The surface this binder covers lies on an acyl-CoA synthetase from Acetobacter, or possibly a single domain of it. It consists of strands rich in small residues, which leave the backbone within reach, bordered by loops bearing aromatic and polar side chains. The binder is a helical miniprotein of 80 residues. All structures and outcomes here are computed predictions, plausible but untested by experiment.

Target sequence: MPHLFRTLGLFCATITATPALAQDTPPATSAQMYTGSMAGGQGTLKLVQTGDETFAEVSVVGDTCAGSAEGAAARHGTTWVVTTDPEYNGQSCRITFRMGAHGVIGSEEQNCAPYHNGACAFTHAQLARTAQ

Starting binder sequence: NELLELYERVREEFYQGAQQALERANPEAREEILERVAVAEELLAQMREAAERGDGEGTRYFANNVKDVLMIIEYKAAQN

Here is the predicted structure of the unmutated complex.
């Protein structure tokens, strides 16, 4: 699935292998998927952790509505907070996911209206952890 | 023009995805998908207009809306 806004290739410089320096070991990458419901439809949260950084992709889709957002994810205790790059007059969409033992047990959003339509929103998430 | 190149990529991806969805869809889903294609075509026209005037924020806004329509189309095509 190509991402139209991210056509830049991932030509990371993985060719530099100087064992004495051990400075550019590629960071470990892991992904975790959560699926279930959000307001208006079927919801998905994908967290991709690379080293100490985490990137999130959030989506919701129903019969008549959809939405998606992506951005940096920061963990705060039992929550993940996803923040988009500022696109509209310096505003960022912010999505807060509450984590329980088996997945996401709730969510709220701020400034996310441009990222969804109709009855769809990133709120009220109830998402189960799924196999990657 | 970078924005017009983005428009052409979004348009190409939309029609490719919509065509694939139509090929898989049952007759009821096909009718609904075609209605959504008409919505996406209006959004693509607005995206092109924003791109022609150099409005990067507007271009990305309409691109995201086209992506949303494609998501709905793919969702409907996947229903059994």
């Amino acid at each position: 699935m190509p991402h139209l806004f991210r056509t830049l290739g991932l030509f990371c410089a993985t060719i530099t292998a100087t064992p004495a320096l051990a400075q550019d070991t590629p960071p470990a990458t892991s992904a975790q998927m959560y699926t279930g419901s959000m307001a208006g439809g079927q919801g998905t949260l994908k967290l991709v952790q690379t080293g100490d950084e985490t990137f999130a992709e959030v989506s919701v889709v129903g019969d008549t509505c959809a939405g998606s957002a992506e951005g940096a994810a920061a963990r705060h205790g039992t929550t993940w907070v996803v923040t988009t790059d500022p696109e509209y007059n310096g505003q960022s969409c912010r999505i807060t996911f509450r984590m329980g033992a088996h997945g996401v047990i709730g969510s709220e959003e701020q400034n996310c209206a441009p990222y969804h339509n109709g009855a769809c929103a990133f709120t009220h998430a109830q998402l189960a952890r799924t196999a990657q | 023009n970078e924005l017009l190149e983005l428009y052409e990529r979004v348009r190409e991806e939309f029609y490719q995805g919509a065509q694939q969805a139509l090929e898989r869809a049952n007759p009821e889903a096909r009718e609904e998908i075609l209605e959504r294609v008409a919505v996406a075509e209006e959004l693509l026209a607005q995206m092109r207009e924003a791109a022609e005037r150099g409005d990067g924020e507007g271009t990305r806004y309409f691109a995201n809306n086209v992506k949303d329509v494609l998501m709905i189309i793919e969702y409907k095509a996947a229903q059994n």

Helix 3 of the binder supplies most of the starting interface. Its Glu57 and Tyr61 rest against target Tyr88, and its Asp68 hydrogen-bonds to target Asn117. Further along, binder Met71, Ile72 and Tyr75 cover the target stretch from Val61 to Ala66. Target Asp63 takes hydrogen bonds from binder Arg36, Lys76 and Gln79, while Leu6 and Val10 of binder helix 1 meet target Leu4. Each trial makes a mutation in the baseline, the best design so far, and is judged against it.

Trial 1, R60Q, leaves the prediction essentially unchanged. In binder helix 3, Arg60 only grazes target Glu87, and glutamine brushes Glu87 and Tyr88 just as lightly. Binder Lys76 also stops packing against target Asp63. The positive charge at position 60 seems to contribute little, and the baseline stands.

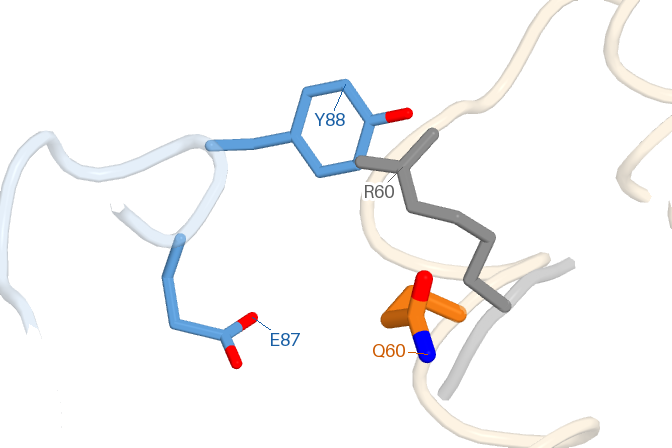
R60Q, with the old side chain in gray, the new one in orange, and target Glu87 and Tyr88 in blue. Each close-up shows one of several predicted models, with close polar atoms joined by dashes; only those that persist from model to model count as bonds in the text.

Trial 2, N65H, brings a large predicted loss. Binder Asn65, in helix 3, has only a glancing contact with target Asn117, but with histidine the binder can no longer be placed reliably. The ring may be too bulky here, though there is no trustworthy structure to confirm it. Asparagine stays.

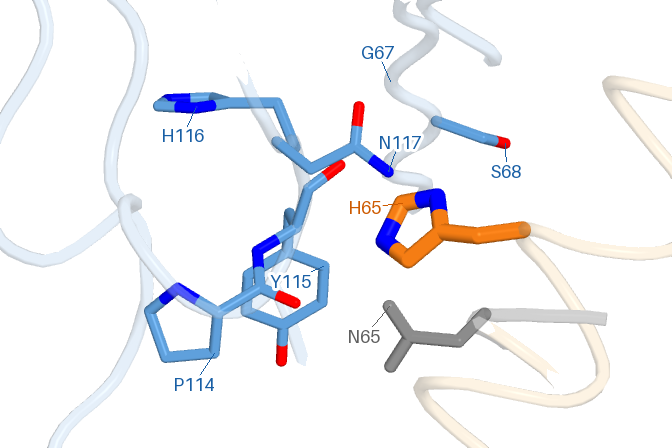
N65H, shown with target Gly67, Ser68 and the stretch from Pro114 to Asn117.

In trial 3, R60L makes no appreciable difference to the prediction. Leucine trades a faint contact with target Glu87 for one with Tyr88, and binder Lys67 picks up target Leu8. Charged, polar and hydrophobic residues fare alike at position 60, which suggests a peripheral site. The baseline keeps arginine.

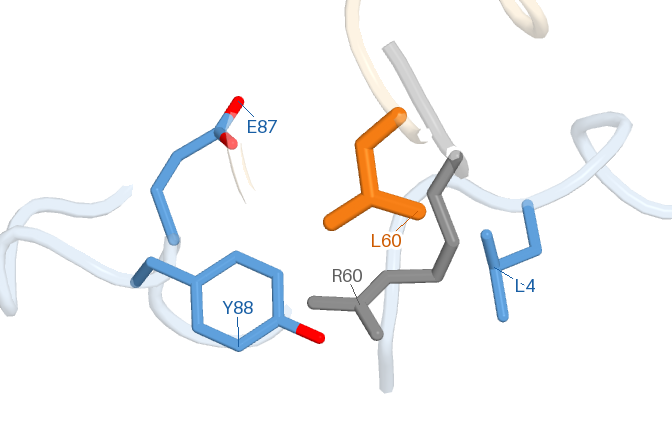
R60L beside target Leu4, Glu87 and Tyr88.

Trial 4, N64H, produces a large predicted gain. Asn64, in binder helix 3, merely skims target Glu87 and Tyr88. Histidine packs against target Ser68 and Tyr115 and hydrogen-bonds to the backbone of both, while binder Tyr75 gains contact with target Gln42. A flat ring with polar nitrogens probably suits this spot because it can both fill space and pair with exposed backbone. His64 enters the baseline.

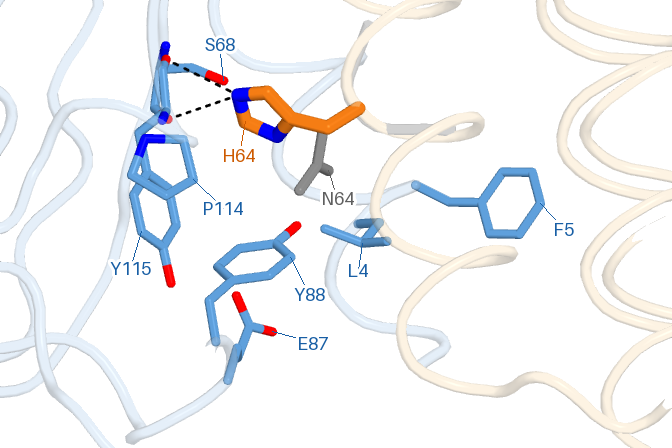
N64H among target residues including Ser68, Glu87, Tyr88 and Tyr115.

With R36F, trial 5 yields a predicted gain. Arg36, in binder helix 2, hydrogen-bonds to the backbone of target Asp63, whereas phenylalanine lies against target Thr64. Elsewhere, binder Tyr61 reaches target Pro114, and binder Asp68 loses its bond to target Asn117. Covering the threonine may be worth more than a hydrogen bond from a flexible side chain competing with water. Phe36 is carried forward.

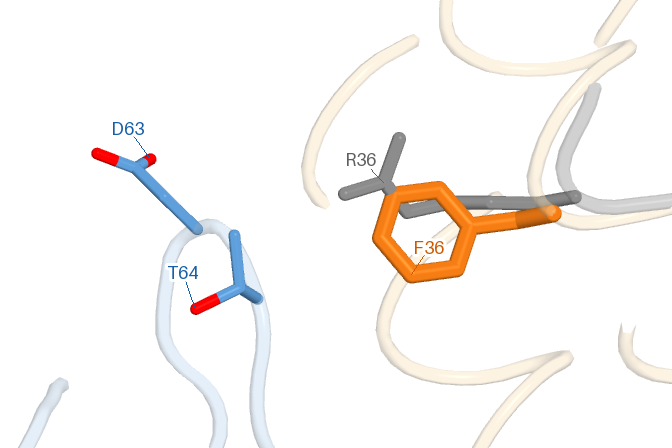
R36F next to target Asp63 and Thr64.

Trial 6, F36H, results in a predicted loss. The packing against target Thr64 disappears, and histidine finds no lasting partner. A ring alone is apparently not enough, and the larger, nonpolar face of phenylalanine seems to matter. The binder retains Phe36.

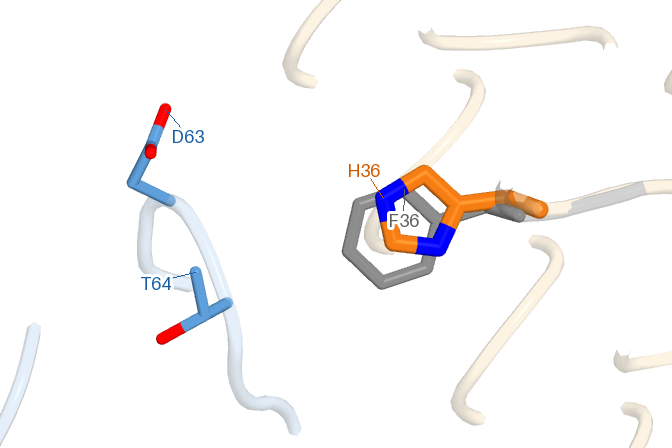
F36H next to target Asp63 and Thr64.

In trial 7, H64V causes a large predicted loss. Valine gives up the packing and backbone hydrogen bonds with target Ser68 and Tyr115, and hardly reaches target Tyr88. It is presumably too short, and its side chain cannot hydrogen-bond. A new salt bridge from binder Arg60 to target Glu87 does not compensate, so His64 remains.

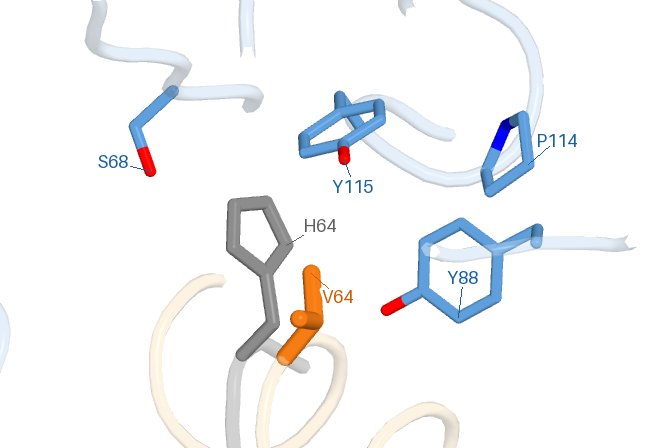
H64V with target Ser68, Tyr88, Pro114 and Tyr115.

Trial 8, D68Y, gives a predicted gain. In the baseline, Asp68 of binder helix 3 sits on target Ala66 and Gly67 and hydrogen-bonds to target Ser68. Tyrosine packs against all of these and target Tyr115, bonding to the latter's backbone. Binder Lys67 now bonds to target Ser68, while binder His64 leaves that serine to bond with target Tyr88, and binder Tyr61 slips off target Pro114. The small strand residues likely favor a broad, uncharged cover over a carboxylate, which is costly to bury. The baseline takes Tyr68.

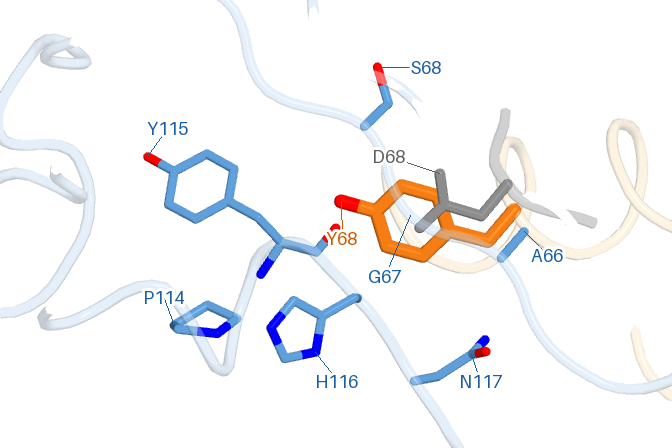
D68Y with target Ala66 to Ser68 and Pro114 to Asn117.

Y68L, in trial 9, is a further predicted gain. Leucine keeps the packing on target Ala66, Gly67 and Ser68, and meets target His116 in place of Tyr115. Binder His64 returns from target Tyr88 to Ser68, and binder Tyr61 regains target Pro114. Leucine appears to cover the strand without displacing its neighbors, which may outweigh the lost tyrosine hydrogen bond. Leu68 is adopted.

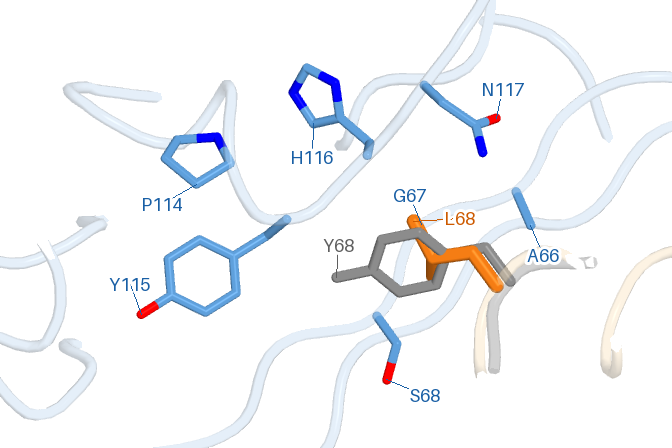
Y68L with target residues including Ala66, Gly67, Ser68, Tyr115 and His116.

Trial 10, Y75W, comes out about level with the baseline. Near the end of binder helix 3, either ring lies against target Gln42, Val61 and Gly62. Tryptophan hydrogen-bonds to target Asp63 where tyrosine packs against it. The patch seems to accept either large aromatic residue, and Tyr75 is kept.

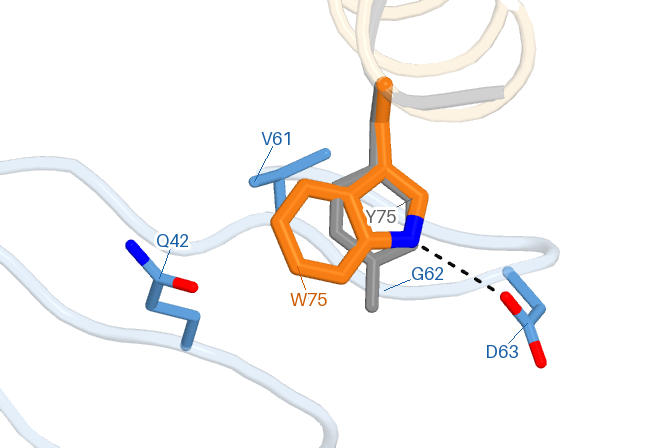
Y75W with target Gln42, Val61, Gly62 and Asp63.

Trial 11, A38E, is neutral in the prediction. Neither alanine nor glutamate at this position in binder helix 2 holds a contact with the target, which probably explains why the added charge is tolerated. The mutation is not carried forward.

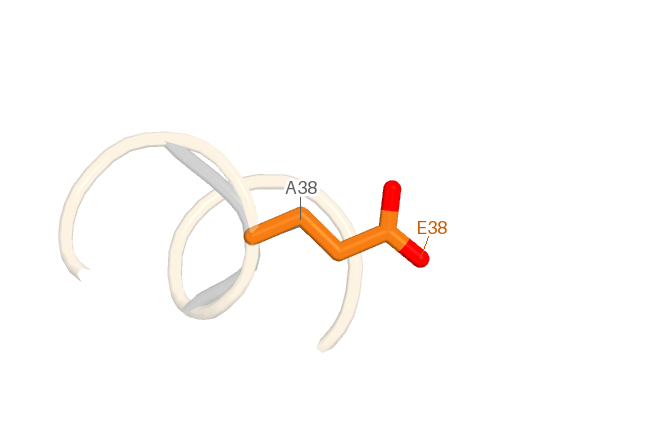
A38E, with no target residue near enough to be drawn.

In trial 12, H64Y leads to a predicted loss. Like histidine in the current baseline, tyrosine bonds to the backbone of target Ser68 and packs against Ser68 and Tyr115, so its own contacts do not explain the result. Binder Tyr61 loses target Pro114, while binder Arg60 forms a salt bridge with target Glu87. The longer ring may shift the helix a little. Histidine stays.

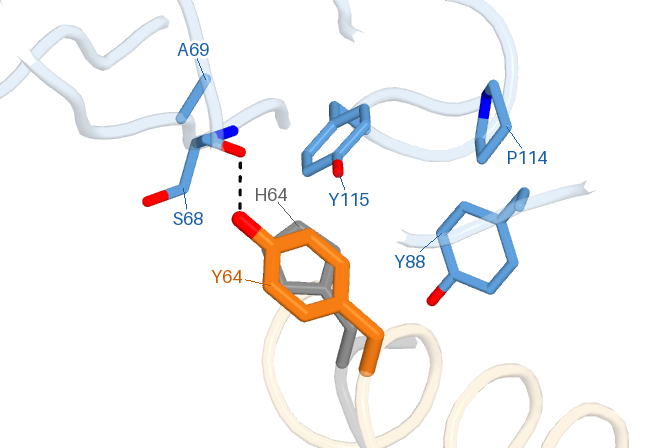
H64Y with target Ser68, Ala69, Tyr88, Pro114 and Tyr115.

Trial 13, L68I, also shows a predicted loss. Isoleucine holds target Ala66 and His116 but lets go of Gly67 and Ser68. Binder Met71 picks up target Gly67 and binder Lys76 forms a salt bridge with target Asp63, but binder Tyr75 loses target Gln42. Since the two isomers are equal in size, shape is the likely cause: isoleucine branches closer to the backbone. The baseline keeps leucine.

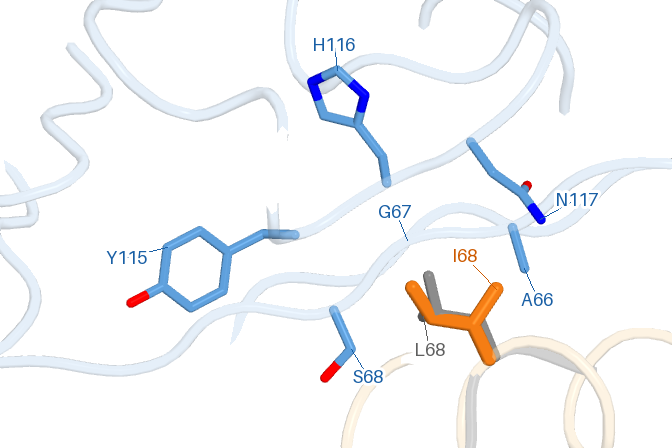
L68I with target Ala66 to Ser68 and Tyr115 to Asn117.

For L68A, trial 14 returns a large predicted loss. Alanine reaches only target Ala66, and binder His64 and Met71 both lose hold of target Ser68. Binder Arg60 and Tyr61 make new polar contacts with the target loop containing Glu87 and Tyr88. Removing this much side chain seems to let the binder settle into a poorer position. Leu68 remains.

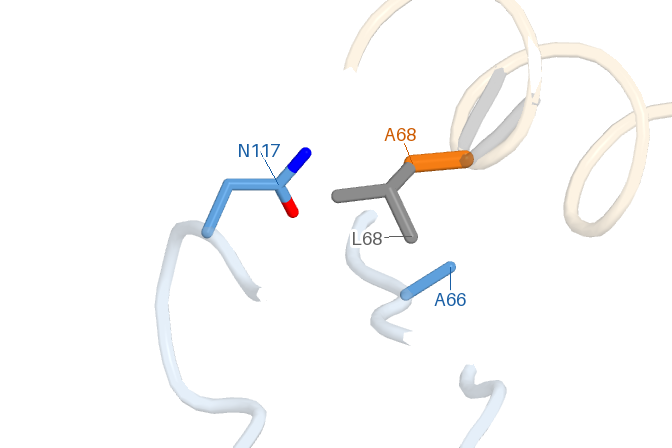
L68A with target Ala66 and Asn117, the old binder superimposed on the new pose.

Trial 15, K76P, incurs a predicted loss. Lys76, in binder helix 3, hydrogen-bonds to the backbone of target Asp63, while proline makes no persistent contact. Proline also lacks the amide hydrogen that a helix uses, so the cost could come from the missing bond, a distorted helix, or both. Lysine is retained.

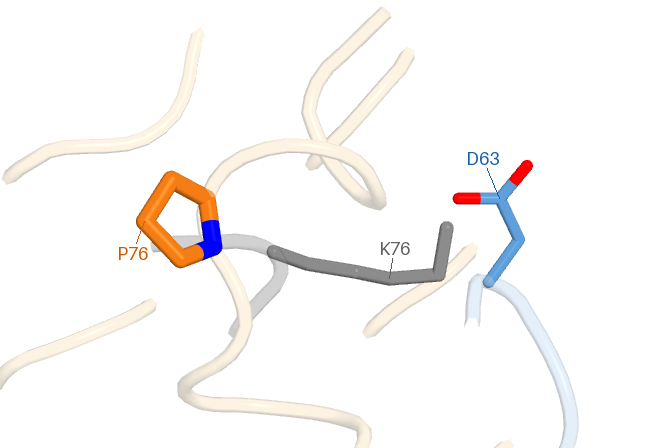
K76P beside target Asp63.

In trial 16, E57Q has no clear predicted effect. Early in binder helix 3, both side chains rest on target Tyr88 and bond to the backbone of target Asn89. The negative charge therefore looks dispensable, and the baseline stays as it is.

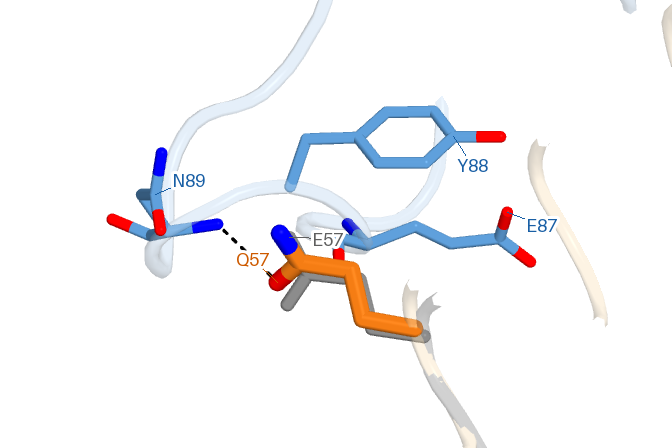
E57Q with target Glu87, Tyr88 and Asn89.

The best design overall is the one from trial 9, which carries R36F, N64H and D68L, the last reached by way of tyrosine. It represents a large predicted gain over the start, and its interface is modelled with confidence.

Final binder sequence: NELLELYERVREEFYQGAQQALERANPEAREEILEFVAVAEELLAQMREAAERGDGEGTRYFAHNVKLVLMIIEYKAAQN

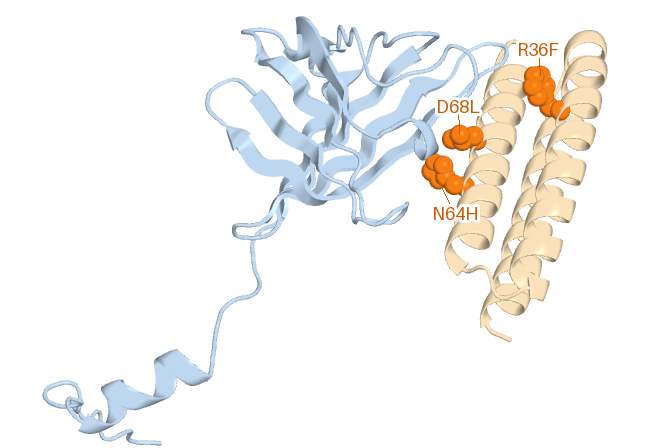
The final complex, with the target in pale blue, the binder in pale orange, and side chains that differ from the start as orange spheres.

Against this target, the predictions favor a helix laid across the target strand from Ala66 to Ser68, anchored by binder positions 64 and 68. Position 64 does best with histidine, a compact polar ring that bonds to the backbone of target Ser68 and packs against target Tyr115. Position 68 does best with leucine, a hydrophobic side chain that covers the strand and reaches target His116. From binder helix 2, a nonpolar ring at position 36 adds packing on target Thr64.

Around these anchors, binder Glu57 and Tyr61 hold target Tyr88, binder Lys67 bonds to target Ser68, and binder Met71 and Ile72 extend the hydrophobic cover over target Ala66. A large aromatic residue suits binder position 75, and binder Lys76 ties down the backbone of target Asp63. Binder positions 38, 57 and 60 tolerate the substitutions tried.

Within the binder, the predictions argue against asparagine, valine or tyrosine at 64, histidine at 36 or 65, and proline at 76. At 68, alanine is especially costly, and aspartate, tyrosine and isoleucine all fall short of leucine. New salt bridges at the edge do not rescue a poorer fit at the center, so the predictions put side chains that match the shape of the strand first.